Target, lipoate–protein ligase from Archaea (possibly one domain of it): MKKEVTTKKAGGKLLRVKVDYTGDTINNVVLGGDFFMHPEEKIEELENSLKNTKVADVKKRVYEVVDGVVLYGVDADTIVESVLEAAK

Starting nanobody, numbered sequentially along the chain: QVQLQESGGGLVQAGDSLRLSCAASGRTISDLNIGWFRQAPGKEREFVAASARKNYYADSVKGRFTISRNNAKNTVYLQMNSLKPEDTAVYYCVAAEYTPNGGPSFNEGTDYWGQGTQVTVSS

Predicted complex (target, then binder):
Amino acid sequence: MKKEVTTKKAGGKLLRVKVDYTGDTINNVVLGGDFFMHPEEKIEELENSLKNTKVADVKKRVYEVVDGVVLYGVDADTIVESVLEAAK
Amino acid sequence: QVQLQESGGGLVQAGDSLRLSCAASGRTISDLNIGWFRQAPGKEREFVAASARKNYYADSVKGRFTISRNNAKNTVYLQMNSLKPEDTAVYYCVAAEYTPNGGPSFNEGTDYWGQGTQVTVSS
Repeated sequence: MKKEVTTKKAGGKLLRVKVDYTGDTINNVVLGGDFFMHPEEKIEELENSLKNTKVADVKKRVYEVVDGVVLYGVDADTIVESVLEAAK
Repeated sequence: QVQLQESGGGLVQAGDSLRLSCAASGRTISDLNIGWFRQAPGKEREFVAASARKNYYADSVKGRFTISRNNAKNTVYLQMNSLKPEDTAVYYCVAAEYTPNGGPSFNEGTDYWGQGTQVTVSS
């Protein structure tokens, strides 16, 4: 199953999340939009951390990766919420 | 509500040092994540450094810039060493709510930004 969610919180940047999932398992996630993440390589690390991941584990995985990250235009909770919404 | 005032900018030569200050009022900086962003003419605002649960630096400034806090003065500093013409920009400080999980998140529309201080580095 493949779904895309586009979100923009007030005062923030665009977040686009594409999820490929089967039941309660996320097969792959692609993050896009016009927000910034520093270091930039952490975007790919976050996408990789969510491969073959249970929906119930998404929040934990996102928080672990973004611990070493500065976000601009988006926050960790919005990323979590958007991934979960796309996997419905 | 917090107000931020930057200071310490100016015109310097390549290789010089400057220290920028970000003085906060209305709230104690111990409750805040504080960042420095910069914007050159015709470019988007870019991340420079942040003081949060730990210190964060953009790759372009790492090893040259150091962020620090003085809680007694409610002020955050950006020590900028070995300045280059490419560092020329308006430097803004920003305050966001403390985030106990993950790194800091800053948002142009909802966070508290200072007015900026000009740093110009000549060849």

The structures and the outcomes below are all computed, not measured, so real experiments could disagree with them.

Candidate 1: Y57T/Y98P/S105V/N107I

In CDR2, Tyr57 makes a backbone hydrogen bond to the target's His38. The other three sites are in CDR3. Tyr98 has no steady target contact, the Ser105 side chain hydrogen-bonds to the backbone of the target's Val74 and rests against Asp75, and the Asn107 side chain hydrogen-bonds to the backbone of Gly12. What happens when all four substitutions are made together?

Result: The candidate is predicted to bind better and becomes the parent sequence. Thr57 keeps the backbone bond to His38, and Pro98 still touches nothing steadily. Val105 now lies against the target's Leu71 and Asp75, and Ile107 against Gly73 and Val74. Elsewhere, binder Lys54 loses its salt bridge with Asp67. Added nonpolar contact may outweigh the lost polar bonds, but the four substitutions cannot be credited separately.

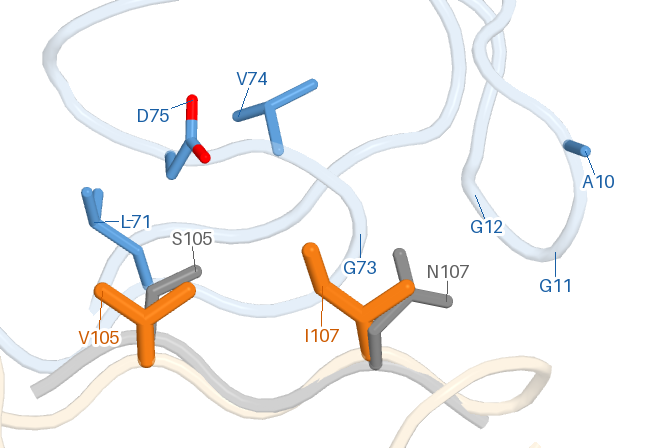
Close-up of S105V and N107I near the target's Leu71, Gly73, Val74 and Asp75, with the old side chains gray, the new ones orange and the target's residues blue. Dashes in these pictures mark polar contacts in a single prediction; a bond that most other predictions lack is treated as absent in the text.

Candidate 2: E108D

Glu108, in CDR3, hydrogen-bonds to the target's Tyr72. Aspartate carries the same negative charge on a side chain one carbon shorter. Does the length matter?

Result: Predicted affinity increases, and Asp108 is carried forward. It keeps the hydrogen bond to Tyr72 and also rests against that residue. The closer fit of a shorter acid may help, though so small a change in contacts hardly explains the gain.

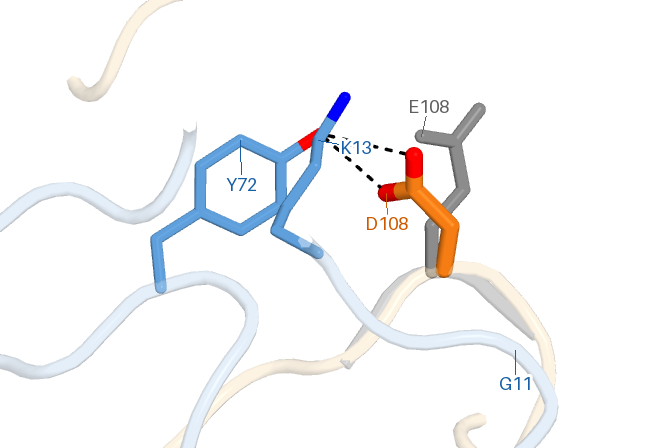
Close-up of E108D beside the target's Gly11, Lys13 and Tyr72.

Candidate 3: G102E/G103A/I107Y/T110S

All four sites are in CDR3. Gly102 lies lightly against the target's Asp67 and Gly68, and Gly103 has only slight contact with the stretch from Val66 to Val69. Ile107 sits on Gly11 and Gly73, while Thr110 just grazes Ala10. How does the group fare?

Result: This candidate comes out behind in the prediction, and the parent sequence stays as it was. Tyr107 gains contacts, including hydrogen bonds to Asp75, and Ala103 reaches Val66. However, Glu102 places a negative charge near the target's negative Asp67, and binder residues Arg45 and Trp113 lose their contact with Tyr72. Charge repulsion is a plausible cause, but the combination does not isolate it.

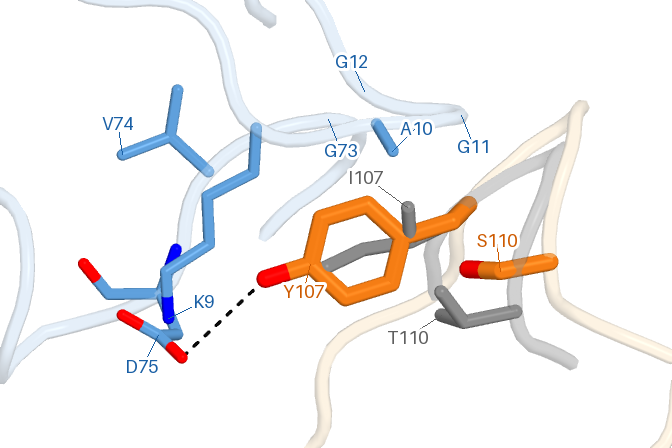
Close-up of I107Y and T110S near the target's Ala10, Gly11, Gly12, Gly73, Val74 and Asp75.

Candidate 4: P104I

Pro104, in the middle of CDR3, rests on the target's Val70 and shares a backbone hydrogen bond with Leu71. Would a branched, nonpolar side chain serve better here?

Result: The substitution is favored by the calculation, and Ile104 joins the parent sequence. It still covers Val70, adds contact with Gly68, and has backbone hydrogen bonds with both Val69 and Leu71. The likely benefit is a fuller nonpolar contact alongside the extra backbone bond.

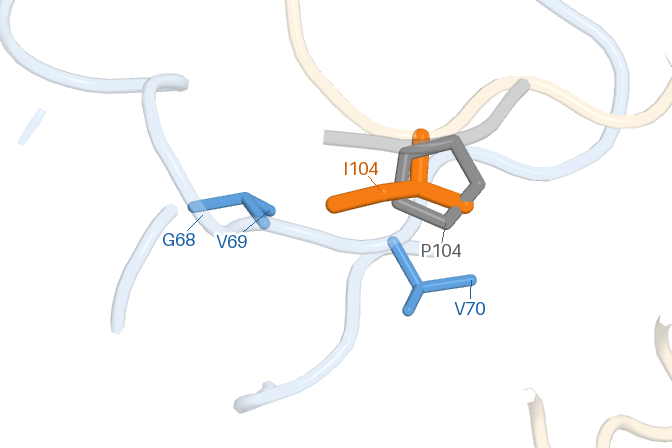
Close-up of P104I against the target's Gly68, Val69 and Val70.

Candidate 5: F106I

Phe106, in CDR3, lies on the target's Val70, and its backbone hydrogen-bonds with Leu71 and Gly73. Can isoleucine, nonpolar but not aromatic, take over?

Result: There is a large predicted loss, so Phe106 stays. The model no longer settles on a reliable binding arrangement, which leaves no new contacts to interpret. The site may depend on the size and flat shape of an aromatic ring.

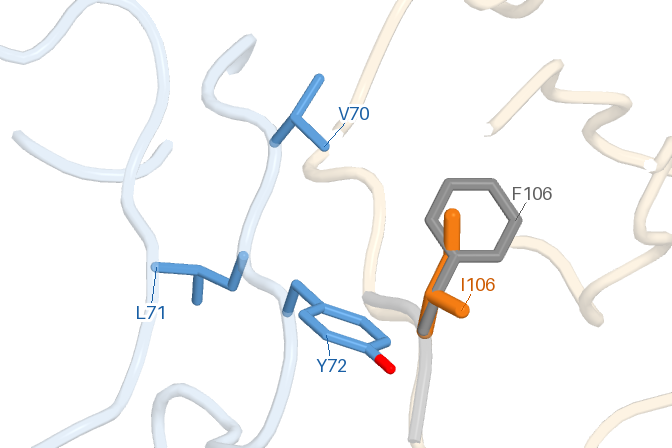
Close-up of F106I by the target's Val70, Leu71 and Tyr72.

Candidate 6: D59N

Asp59, in CDR2, only brushes the target's His38. Asparagine is nearly the same size but has no charge. Does removing the charge change anything?

Result: The prediction is essentially unchanged, and the parent sequence keeps Asp59. Asn59 has the same slight contact with His38. A residue this marginal to the interface probably has little influence either way.

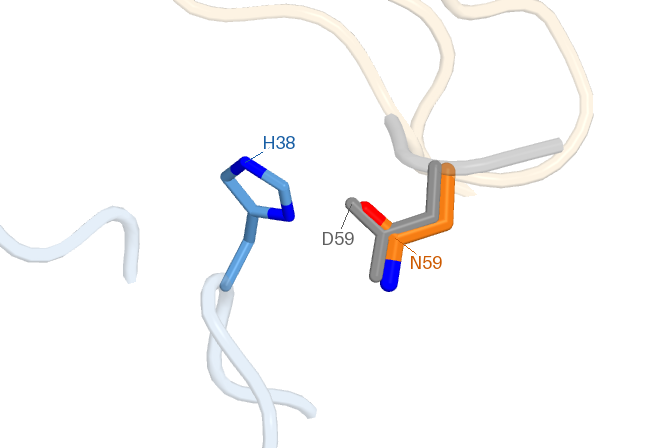
Close-up of D59N near the target's His38.

Candidate 7: T57Y/A58V/F106E/T110S

In CDR2, Thr57 has its backbone hydrogen bond to the target's His38, and Ala58 lightly touches the same residue. In CDR3, Phe106 covers Val70 and forms backbone bonds with Leu71 and Gly73, while Thr110 skims Ala10. What does this mixed set do?

Result: The candidate is predicted to bind much worse and is not carried forward. Again no dependable arrangement emerges, so the new contacts are unknown. Placing a charged glutamate where phenylalanine met nonpolar Val70 is a likely problem, but the other three substitutions came with it.

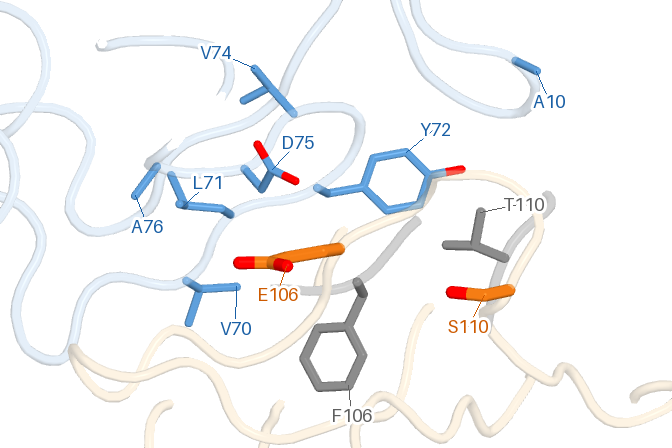
Close-up of F106E and T110S near the target's Ala10, Val70, Leu71, Tyr72 and Val74.

Candidate 8: Y56K

Tyr56, in CDR2, rests on the target's Gly68 and Val70. Lysine exchanges the aromatic ring for a long, positively charged chain. Is the ring needed?

Result: Predicted affinity barely moves, and Tyr56 is retained. Lys56 still covers Gly68 and Val70, and its side chain hydrogen-bonds to the backbone of Gly68. The long chain apparently makes up for the missing ring.

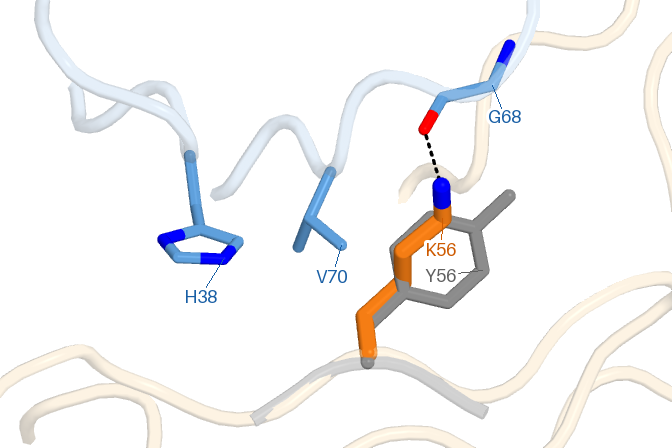
Close-up of Y56K with the target's His38, Gly68 and Val70.

Candidate 9: N101F

Asn101, in CDR3, sits against the target's Tyr63. Phenylalanine is larger and nonpolar. Does more surface here pay off?

Result: The calculation shows no real difference, and Asn101 stays. Phe101 touches Tyr63, Val66, Leu71 and Ala76, a clear increase in contact, yet binder Ile104 loses its contact with Gly68. One change may offset the other.

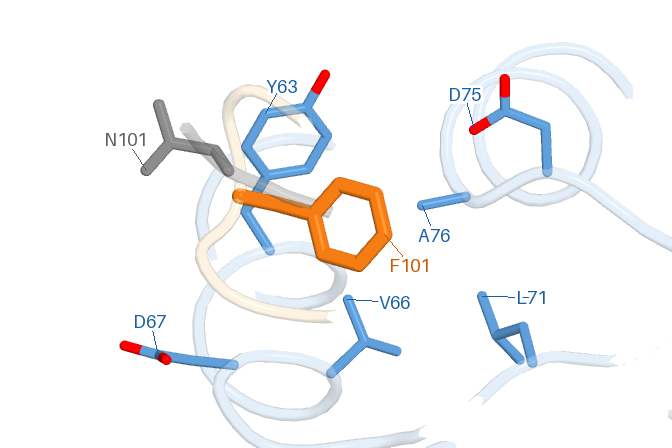
Close-up of N101F among the target's Tyr63, Val66, Leu71 and Ala76.

Candidate 10: I107Y

Ile107, in CDR3, now rests on the target's Gly73. Tyrosine, tried earlier as part of a group, is tested here alone. What does it do by itself?

Result: The candidate scores level with the parent sequence, which keeps Ile107. Tyr107 touches Gly11, Gly12, Gly73, Val74 and Asp75 and hydrogen-bonds to Asp75. Binder Asp108 also gains a salt bridge with the target's Lys13, while binder Asp59 comes near the like-charged Glu41. Why so many added contacts bring no predicted gain is not clear from the structure.

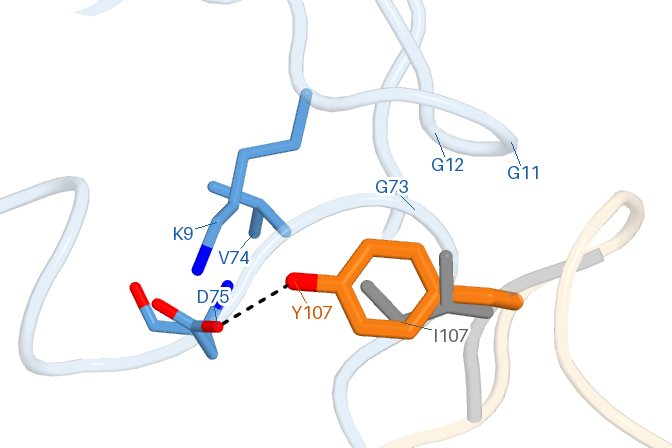
Close-up of I107Y near the target's Gly11, Gly12, Gly73, Val74 and Asp75.

Candidate 11: G103M

Gly103, in CDR3, has no side chain and only skims the target's Val66 and Val69. Can a long, flexible, nonpolar side chain make use of this spot?

Result: The substitution is strongly disfavored by the calculation, and Gly103 remains. Met103 does gain contact with Val66 and Ala76, so contact alone does not predict the outcome. The side chain may simply be too bulky for the space.

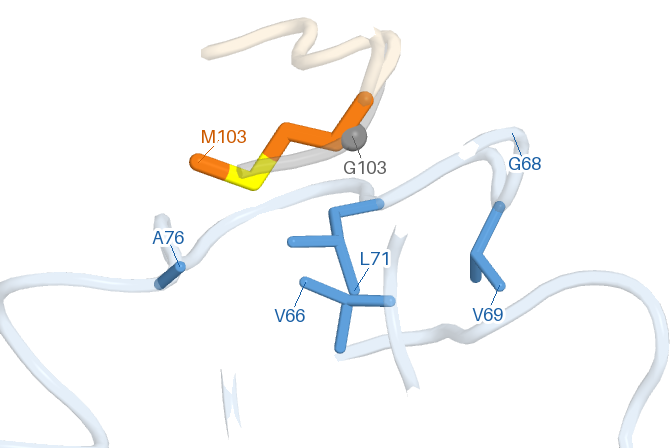
Close-up of G103M by the target's Val66, Gly68, Val69, Leu71 and Ala76.

Candidate 12: Y56I

Tyr56 in CDR2 still covers the target's Gly68 and Val70. Isoleucine is smaller, nonpolar and not aromatic. Does the site notice?

Result: The two come out even in the prediction, and Tyr56 stays. Ile56 keeps its contact with Val70 but loses Gly68. Contact with Val70 may be enough at this position.

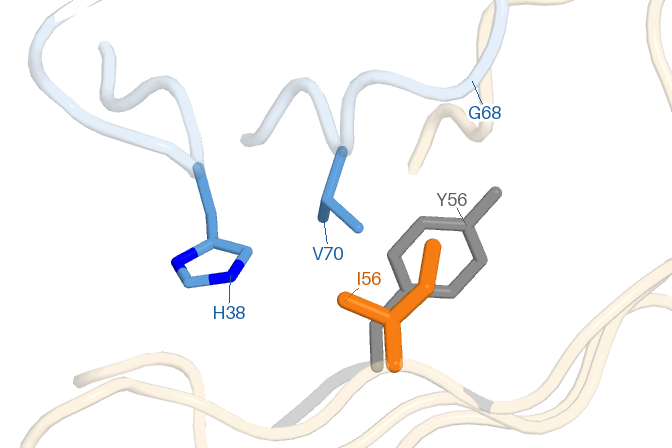
Close-up of Y56I with the target's His38, Gly68 and Val70.

Candidate 13: I104L

Ile104 in CDR3 touches the target's Gly68 and Val70 and has backbone hydrogen bonds with Val69 and Leu71. Leucine has the same number of atoms, branched at a different point. Is it equivalent?

Result: Predicted affinity decreases, and Ile104 is kept. Leu104 retains both backbone bonds and the contact with Val70 but not the one with Gly68. The shape of isoleucine probably fits this surface better.

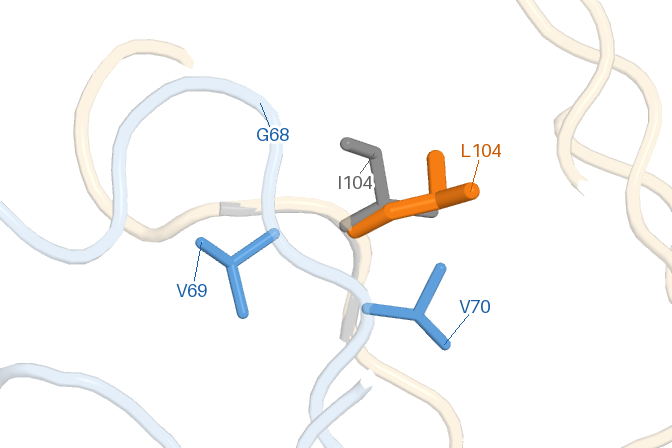
Close-up of I104L against the target's Gly68, Val69 and Val70.

Candidate 14: F106L

Phe106 in CDR3 has its contact with the target's Val70 and its backbone bonds with Leu71 and Gly73. Leucine is also sizeable and nonpolar, but has no ring. Is that enough?

Result: The candidate falls far behind in the prediction, and Phe106 stays. The model again finds no trustworthy arrangement. This fits the idea that the site needs an aromatic ring, not just a nonpolar side chain.

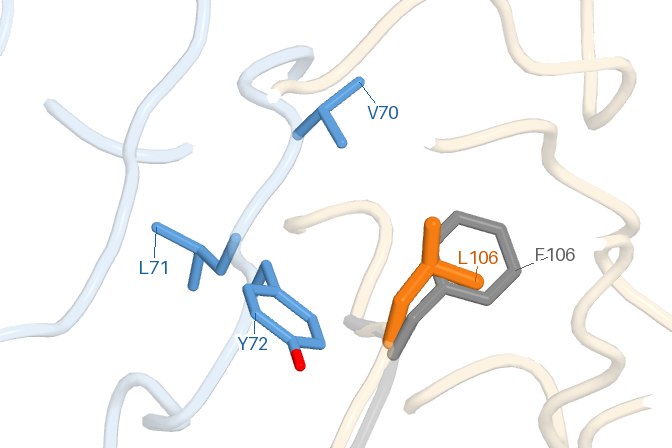
Close-up of F106L by the target's Val70, Leu71 and Tyr72.

Candidate 15: I104A

Ile104 is trimmed to alanine, which removes most of the side chain resting on the target's Gly68 and Val70. Can the backbone bonds with Val69 and Leu71 hold the position alone?

Result: This is a predicted loss, and Ile104 is retained. Ala104 keeps both backbone bonds but loses the side-chain contacts. New hydrogen bonds from the side chains of Tyr56 and Asn101, to the backbones of Gly68 and Val66, do not make up the difference. Lost nonpolar contact is the likely reason.

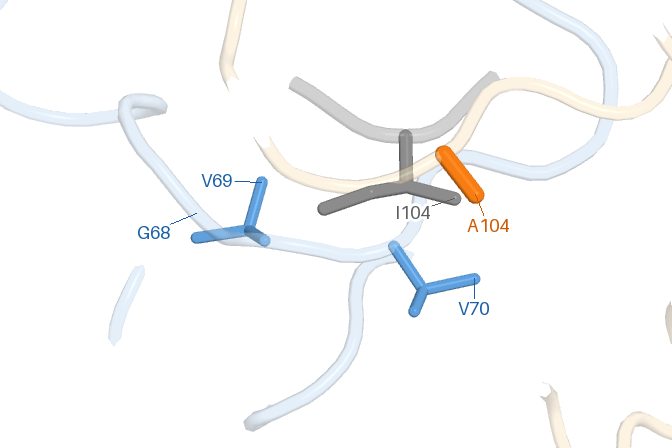
Close-up of I104A against the target's Gly68, Val69 and Val70.

Candidate 16: G103A

Gly103 in CDR3 still only skims the target's Val66 and Val69. Alanine adds a single methyl group. What does so small an addition do?

Result: The candidate comes out ahead in the prediction, and Ala103 enters the parent sequence. It touches Val66 and Leu71. Nearby, the Tyr56 side chain hydrogen-bonds to the backbone of Gly68, Gly102 forms a backbone bond with Gly68, and Ile104 reaches Val69. A small nonpolar group seems to fill the space without crowding it.

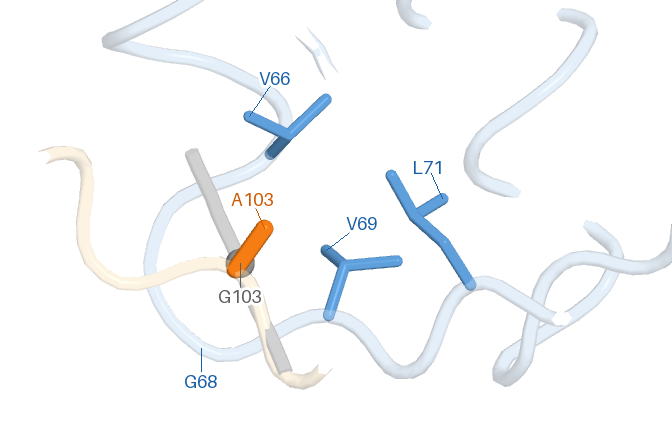
Close-up of G103A by the target's Val66, Gly68, Val69 and Leu71.

The overall best is this last parent sequence, with Y57T/Y98P/G103A/P104I/S105V/N107I/E108D relative to the start and a large predicted gain over it: QVQLQESGGGLVQAGDSLRLSCAASGRTISDLNIGWFRQAPGKEREFVAASARKNYTADSVKGRFTISRNNAKNTVYLQMNSLKPEDTAVYYCVAAEPTPNGAIVFIDGTDYWGQGTQVTVSS

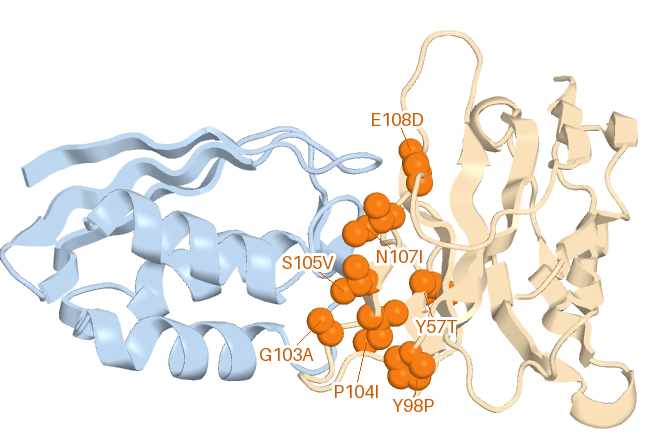
The whole final complex, with the target pale blue, the binder pale orange and the side chains that differ from the start shown as orange spheres.

What this target wants from a binder

The predictions favor a CDR3 that lies along the target's stretch from Val66 to Asp75, joined to it by backbone hydrogen bonds and nonpolar side chains. Position 106 is the most demanding: keep phenylalanine, since isoleucine and leucine each fail badly, as does a group containing glutamate. Position 104 favors isoleucine over proline, leucine and alanine. Position 103 favors a small side chain: alanine is best, glycine is acceptable, and methionine is strongly disfavored. At 108, aspartate is preferred to glutamate for meeting Tyr72.

Other positions are more forgiving. Position 56 accepts tyrosine, lysine or isoleucine; 101 accepts asparagine or phenylalanine; 107 accepts isoleucine or tyrosine; and 59 accepts aspartate or asparagine. Valine at 105 and isoleucine at 107 arrived in a successful group, so their separate value is unproven, as is that of Thr57 and Pro98.

Avoid bulk at 103 and the loss of the ring at 106. Be wary of negative charge near the target's Asp67, though that warning rests on a grouped test. More contacts do not guarantee a better prediction.